# Mutating a nanobody against a bacterial GIY-YIG domain-containing protein

Target, a bacterial GIY-YIG domain-containing protein: MCYVYVLQSEKDRGLYIGFTANLRRRLAEHQQGVSISTKSRRPWRLIYYEAYLEKLDAEGREKFLKSGAGRTFLKKQLRNHFELFPLTPRDLT

Starting nanobody (numbered sequentially, as is the target): QVQLVESGGGLVQAEGSLRLSCLVSGDDFEGSDIGWYRQAPGKQREFVARIDFLGLLFYADSVRGRFTISKDNSKKTLYLQMGSLQPEDTAVYYCRLISGGDYWGQGTQVTVSS

Folding the sequences together gives this model.
Amino acid sequence: MCYVYVLQSEKDRGLYIGFTANLRRRLAEHQQGVSISTKSRRPWRLIYYEAYLEKLDAEGREKFLKSGAGRTFLKKQLRNHFELFPLTPRDLT
Amino acid sequence: QVQLVESGGGLVQAEGSLRLSCLVSGDDFEGSDIGWYRQAPGKQREFVARIDFLGLLFYADSVRGRFTISKDNSKKTLYLQMGSLQPEDTAVYYCRLISGGDYWGQGTQVTVSS
């Protein structure tokens, strides 16, 4: 299984989108500050993920979610969540 | 509808231990995101520990190795086992549940004397 996942920072309300073969280990790494790119924005909250049997399908989905169209998809799909926990302006594209 | 009631706070000497409990009433305990935050006098509320909806445990750096978060789904109760307590751990401790909303308890005072 390969996973594409979306985190929202409690510190700045912004998103992080990632890909992993081991979701539980990767989430623990983000929360423990092992990843330099996410350390300063802790704590993180997992808000969305997808699982794929094929790695290439997960990689393609990660690329899509990081695009403008993918961000529009996330805003629509998770609109009830974002009413409670609004996005930052830089994630409103 | 969702209510959170903390208990187990009190006065304890440095290096002592306390166990906090948070009883959740309502339908949303299992599979929810639940945790502990604290607020010391004159400071902003800060994250302490959390169990996410996948069951993963997360700790703030300042408490890692000293505090243990756990829950009992059948009793709808969240716990925080606090060990090696220091005066800097003095705060009001709050239970927080995120499930269909963002819910907070009233808090329980923990005071660590030197």

All structures were computed rather than measured, so every effect on binding is a prediction.

## L54E + R96K

Binder L54, in CDR2, made a backbone hydrogen bond to target R24, while R96, in CDR3, formed a salt bridge with target E10 near the like-charged R45. Following L54E + R96K, the binder was predicted to bind much less tightly, and the starting design remained the incumbent. No reliable pose emerged. Glutamate may have suited nearby hydrophobic residues poorly, or lysine may have failed to reproduce arginine's bridge.

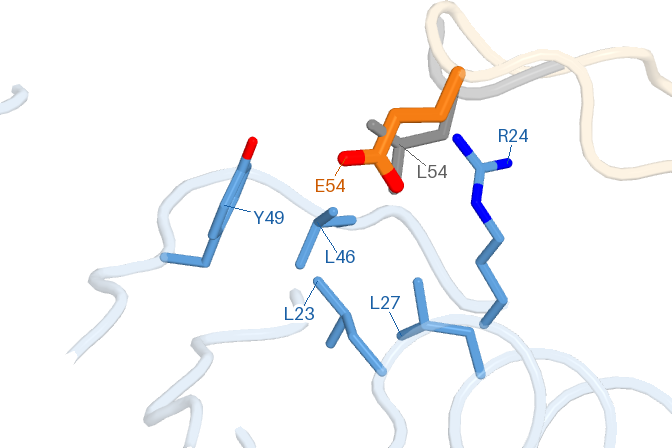
L54E overlaid on the earlier pose, with the old side chain in gray, the new in orange and target L23, R24, L27, L46 and Y49 in blue. Only one of the repeated predictions is pictured each time, with dashes for its possible hydrogen bonds; the description keeps to bonds found in a majority of the models.

## R50Y + I98F

In CDR2, R50 paired with target E10 and hydrogen-bonded to the W44 backbone, close to R45. In CDR3, I98 lay against target R45 and F85. The predicted effect of R50Y + I98F on target engagement was a large reduction. The candidate could not be placed confidently. Losing the charge facing E10 was a plausible cause, although phenylalanine's bulk could also have contributed.

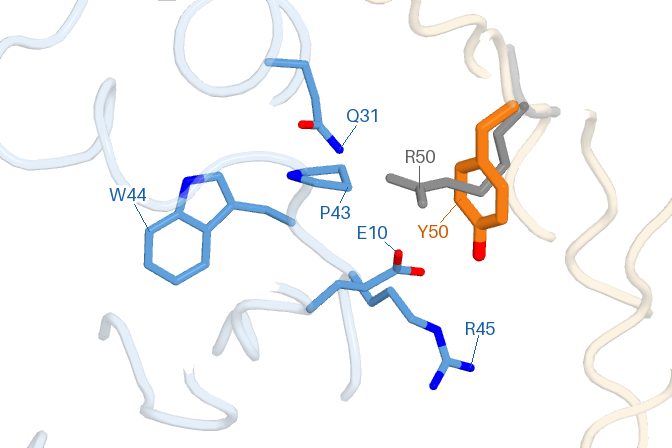
R50Y with target E10, Q31, P43, W44 and R45.

## L56Y + I98V

L56, in CDR2, rested on target R24 and L27, and I98 on target R45 and F85. The L56Y + I98V variant was expected to bind about as well as the incumbent, which was retained. Both new side chains kept the same partners, suggesting some tolerance of size changes. Binder L54 gained contact with target Y49 but lost its hydrogen bond to R24.

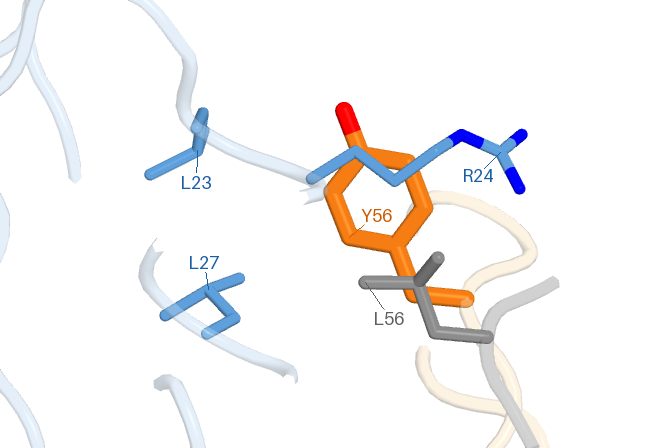
L56Y with target L23, R24 and L27.

## F58L + G100P

F58, in CDR2, covered target L27 and Q31, whereas G100, in CDR3, had no consistent partner. Following F58L + G100P, the binder was predicted to bind less tightly than the incumbent. L58 kept Q31 but lost L27, and P100 made no lasting contact. Binder R50 and R96 no longer sat near target R45, but any relief of repulsion was apparently outweighed by reduced packing or a stiffer loop.

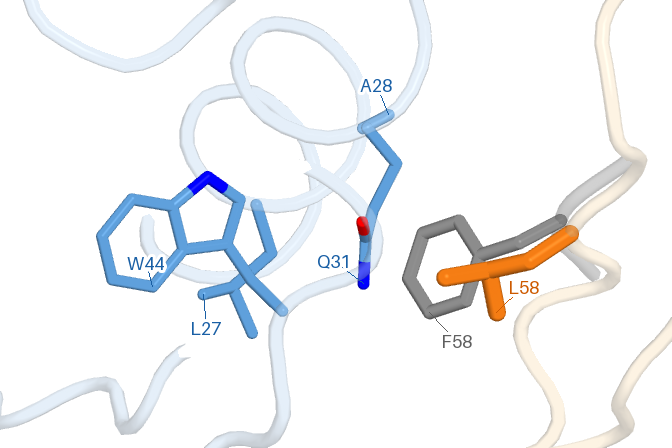
F58L with target L27, A28, Q31 and W44.

## D33S + D102H

D33, in CDR1, formed a salt bridge with target R45, and D102, in CDR3, lay against target F85. Modelled target engagement fell sharply with D33S + D102H, and no dependable pose was found. Serine could not balance the charge of R45, which sat near binder R50 and R96, though the histidine's role was unresolved.

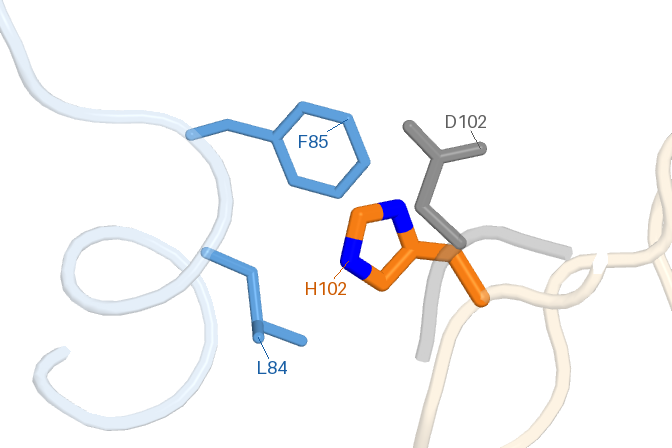
D102H with target L84 and F85.

## L56E + G100L

Binder L56 contacted target R24 and L27, while G100 had no stable contact. The L56E + G100L variant was expected to show far weaker binding than the incumbent. Its placement was uncertain. Glutamate might have paired with R24 but was probably a poor neighbour for hydrophobic L27, and replacing glycine could have strained CDR3.

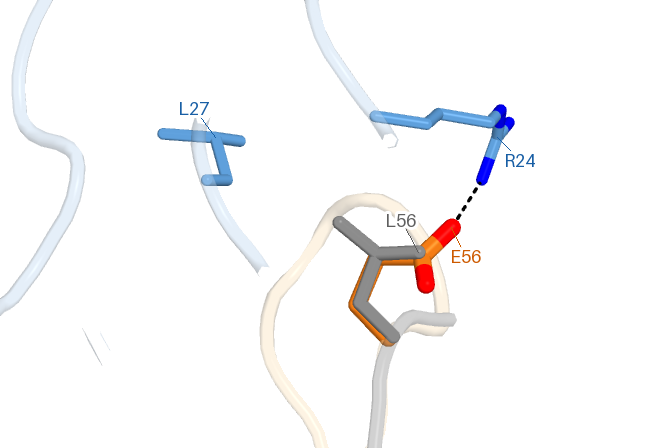
L56E with target R24 and L27.

## G101S

G101, in CDR3, only grazed target L84. Following G101S, the binder was predicted to bind less tightly than the incumbent. Serine grazed L84 too, so the contacts did not explain the decline. The loop may have needed a backbone shape more accessible to glycine.

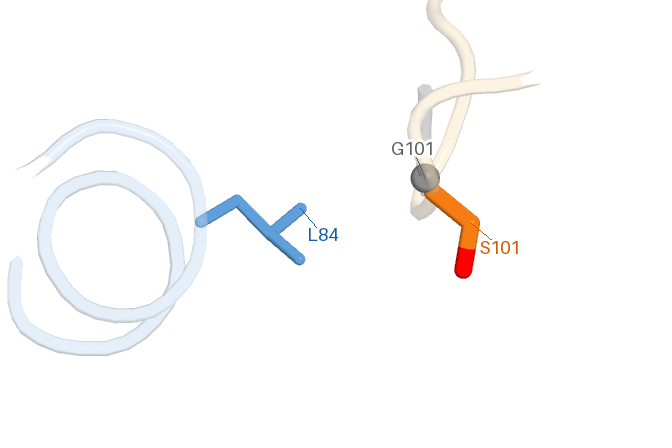
G101S with target L84.

## L54I + F58L

Binder L54 hydrogen-bonded through its backbone to target R24, and F58 lay on target L27 and Q31. The predicted effect of L54I + F58L on target engagement was an improvement, making this candidate the incumbent. I54 kept the hydrogen bond and settled against target L23, L46 and Y49, while L58 retained only Q31. Isoleucine's branching plausibly fitted this hydrophobic patch better, although neither mutation was tested alone.

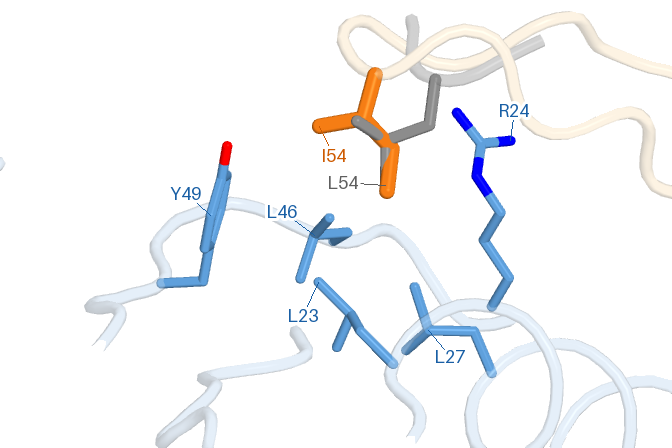
L54I with target L23, R24, L27, L46 and Y49.

## L58F + G101P

Binder L58 rested on target Q31, and G101 brushed target L84. The L58F + G101P variant was expected to bind much more weakly than the incumbent and yielded no convincing pose. Because the starting design had accommodated F58, proline's restriction of the CDR3 backbone was the likelier cause, consistent with G101S.

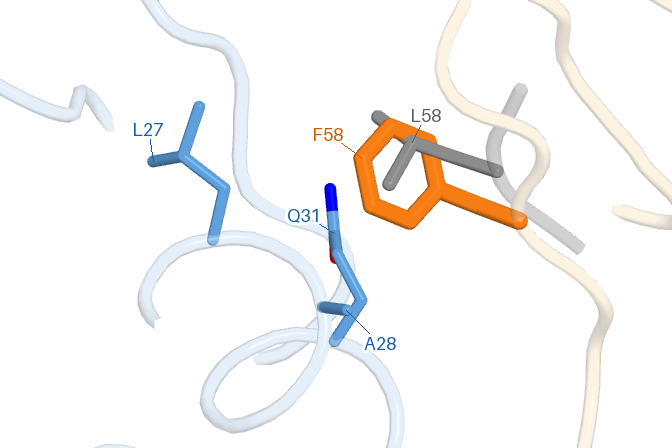
L58F with target L27, A28 and Q31.

## D33S + D52N

Binder D33 paired with target R45, while D52, in CDR2, lightly touched target L27 and L46. Following D33S + D52N, the binder was predicted to bind far less tightly than the incumbent. The complex could not be modelled confidently. Both mutations removed negative charge, but the recurrence of D33S pointed toward the lost salt bridge.

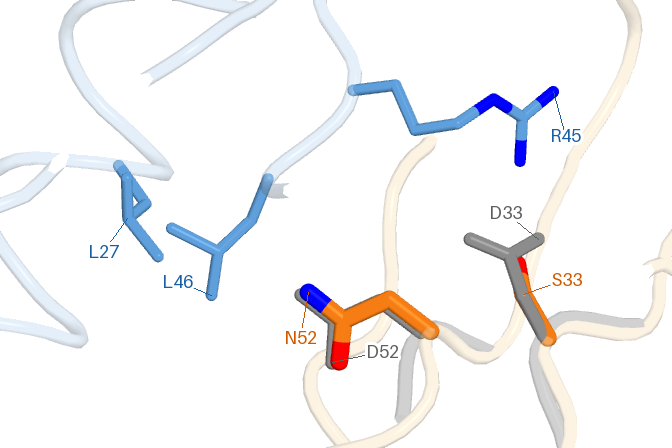
D33S + D52N overlaid on the earlier pose, with target L27, R45 and L46.

## L56E + I98E

Binder L56 now lay against target L27, and I98 against target R45 and F85. Predicted target engagement was greatly reduced by L56E + I98E, with no reliable pose. Despite nearby target arginines, both sites probably preferred nonpolar packing, since covering a carboxylate with leucine or phenylalanine strips away water without replacing its hydrogen bonds.

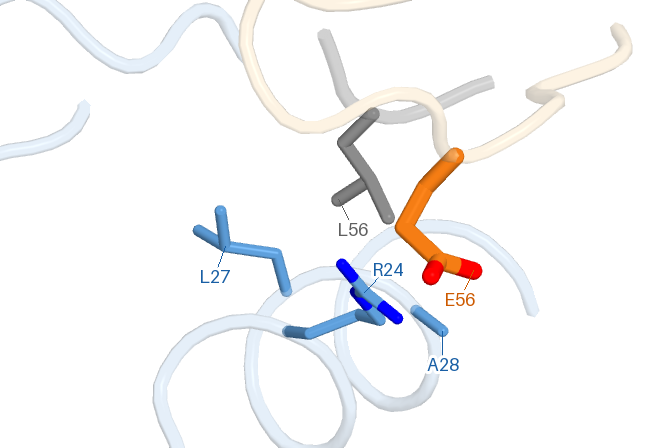
L56E with target R24, L27 and A28.

## G101W

Binder G101 made only marginal contact with target L84. The G101W variant was expected to show far weaker binding than the incumbent. Tryptophan did pack against L84, but binder framework residue Y37 lost a hydrogen bond to target R45, and binder R96 no longer lay near R45. As with serine and proline, replacing glycine may have distorted CDR3.

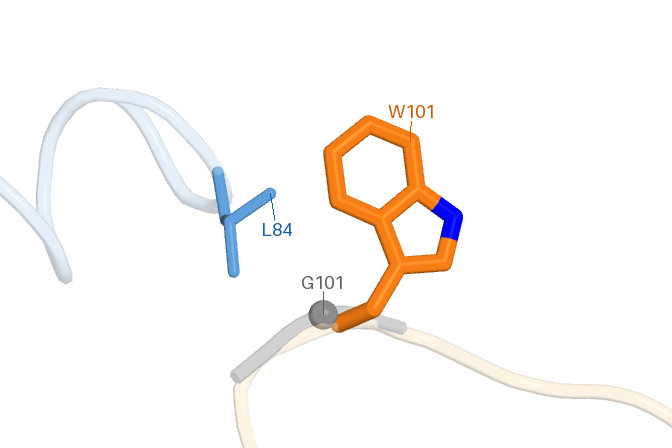
G101W with target L84.

## F53I

F53, in CDR2, spread across target L46, I47 and Y49. Following F53I, the binder was predicted to bind more tightly, and this candidate became the incumbent. I53 touched only L46, but neighbouring I54 gained contact with target L27. The smaller side chain may have let the loop seat better despite having fewer partners itself.

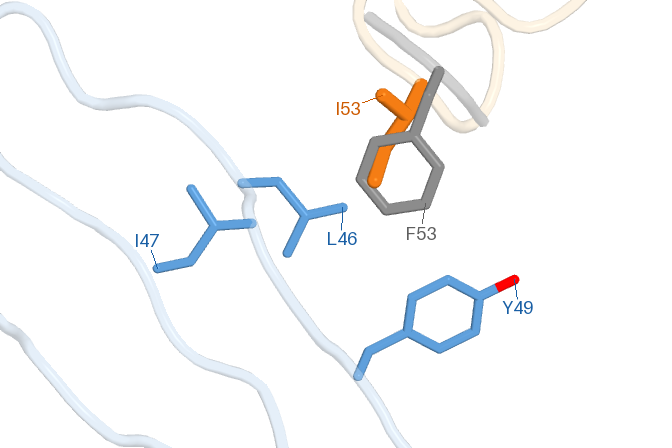
F53I with target L46, I47 and Y49.

## D33T + L56Y

Binder D33 bridged to target R45, and L56 lay along target R24, L27 and A28. The predicted effect of D33T + L56Y on target engagement was a steep drop from the incumbent. No trustworthy pose resulted. Tyrosine at 56 had been tolerated in an earlier background, so loss of the D33 charge was the more probable explanation.

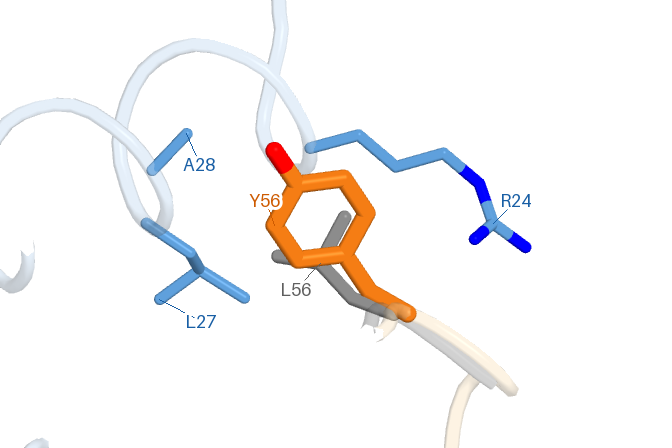
L56Y with target R24, L27 and A28.

## R50P + I53Y

Binder R50 engaged target E10 and the W44 backbone, while I53 rested on target L46. The R50P + I53Y variant was expected to bind far more weakly than the incumbent, and its pose was unresolved. Proline removed the charge facing E10 and may have disrupted the binder's strand. Tyrosine also restored the aromatic bulk that F53I had removed.

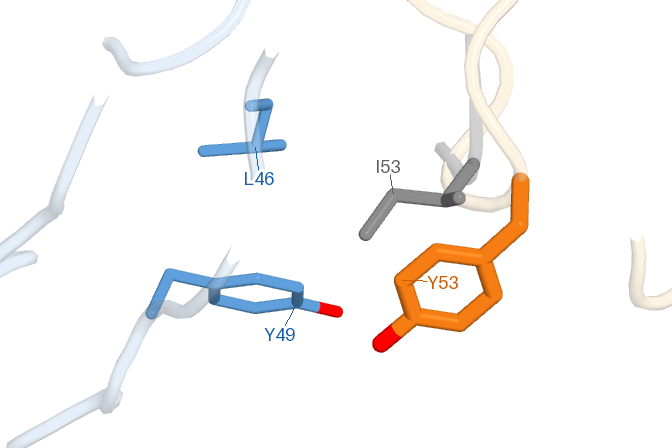
I53Y overlaid on the earlier pose, with target L46 and Y49.

## D52N + L57P

Binder D52 skimmed target L27 and L46, and L57, also in CDR2, had no consistent partner. Following D52N + L57P, the binder was predicted to bind more tightly, and both mutations entered the incumbent. N52 kept the same light contacts, P57 grazed target R24, and binder Y59 gained a backbone hydrogen bond to target Q31. Proline may have preorganized the loop, or a neutral amide may have better suited the leucines. The result further implicated D33S in the earlier D33S + D52N decline.

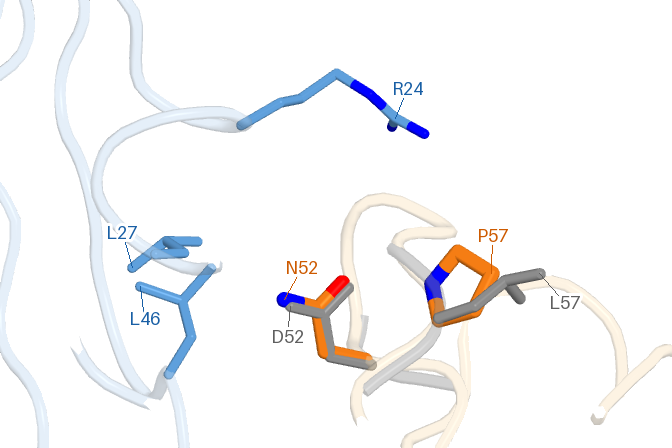
D52N + L57P with target R24, L27 and L46.

## D33Y + R50K

Binder D33 both packed and formed a salt bridge with target R45, while R50 paired with target E10. Modelled target engagement with D33Y + R50K was far below the incumbent's. Y33 still lay against R45 and K50 hydrogen-bonded to the target W44 backbone, but both salt bridges disappeared. So did hydrogen bonds from binder Y37 to target R45 and from binder Y59 and R64 to target Q31. Packing and a conserved positive charge apparently could not replace the original ion pairs.

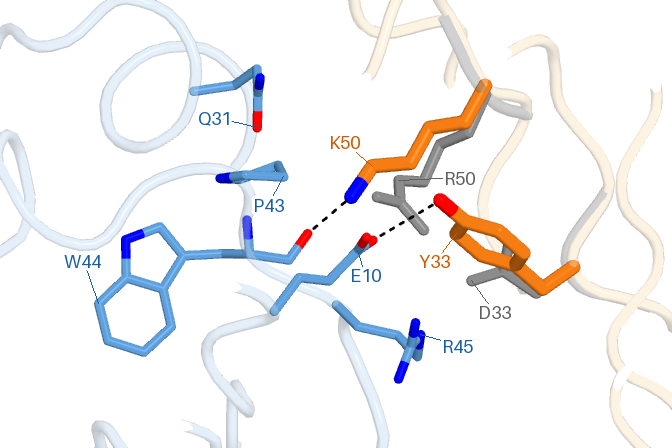
D33Y + R50K with target E10, Q31, P43, W44 and R45.

## L58F + S99K

Binder L58 contacted target A28 and Q31, whereas S99, in CDR3, had no lasting contact. The L58F + S99K variant was expected to show much weaker binding than the incumbent. F58 lay on target L27 and Q31, K99 found no steady partner, and binder Y59 and R64 lost their hydrogen bonds to Q31. The larger ring may have displaced this edge of the interface, although the added charge could also have mattered.

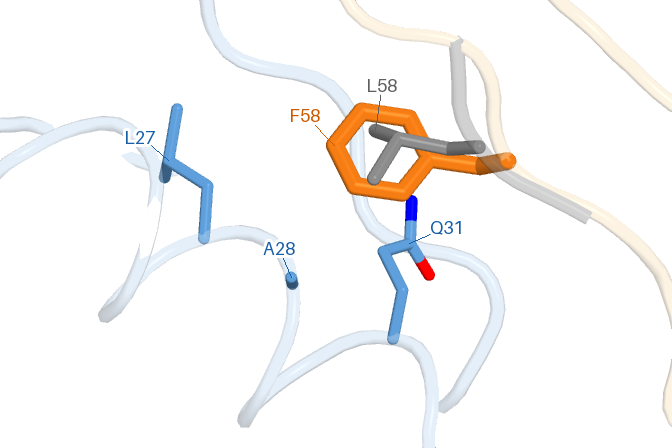
L58F with target L27, A28 and Q31.

## The final design and what the predictions favor

The best design carried D52N + F53I + L54I + L57P + F58L, all in CDR2. It had a confidently modelled interface and was predicted to bind far better than the starting nanobody.

Final sequence: QVQLVESGGGLVQAEGSLRLSCLVSGDDFEGSDIGWYRQAPGKQREFVARINIIGLPLYADSVRGRFTISKDNSKKTLYLQMGSLQPEDTAVYYCRLISGGDYWGQGTQVTVSS

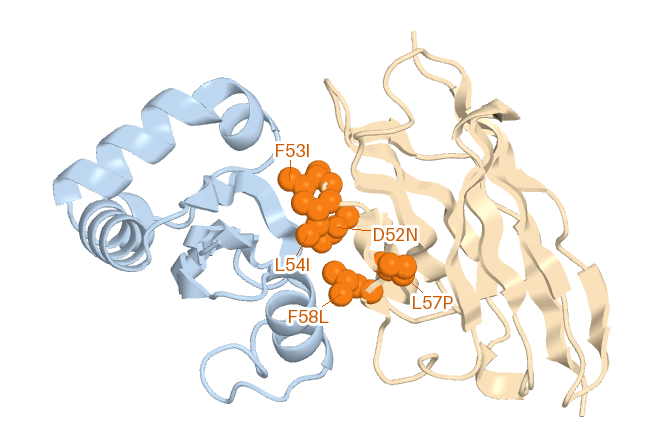
The final complex, with the target in pale blue, the binder in pale orange and side chains differing from the start as orange spheres.

The predictions favored keeping the charged network: binder D33 against target R45, and binder R50 and R96 against target E10, with Y37 hydrogen-bonding to both target residues. Every candidate altering D33, R50 or R96 fared far worse, even with lysine replacing arginine, although each carried a second mutation. Framework contacts from F47 to target P43 and from D61 to target R42 persisted but were not tested.

In CDR2, the predictions favored aliphatic side chains: I53 on target L46, I54 against L23, L27, L46 and Y49, and L58 on A28 and Q31. The support for L58 depended on context, since it fared worse when paired with G100P. N52 and P57 were favored together, accompanied by a hydrogen bond from binder Y59 to target Q31.

Positions 56 and 98 appeared to need uncharged packing groups, facing target R24 and L27, and R45 and F85, respectively. The predictions argued against glutamate at 54, 56 or 98, restoring aromatic rings at 53 or 58, and replacing the CDR3 glycines, most clearly G101.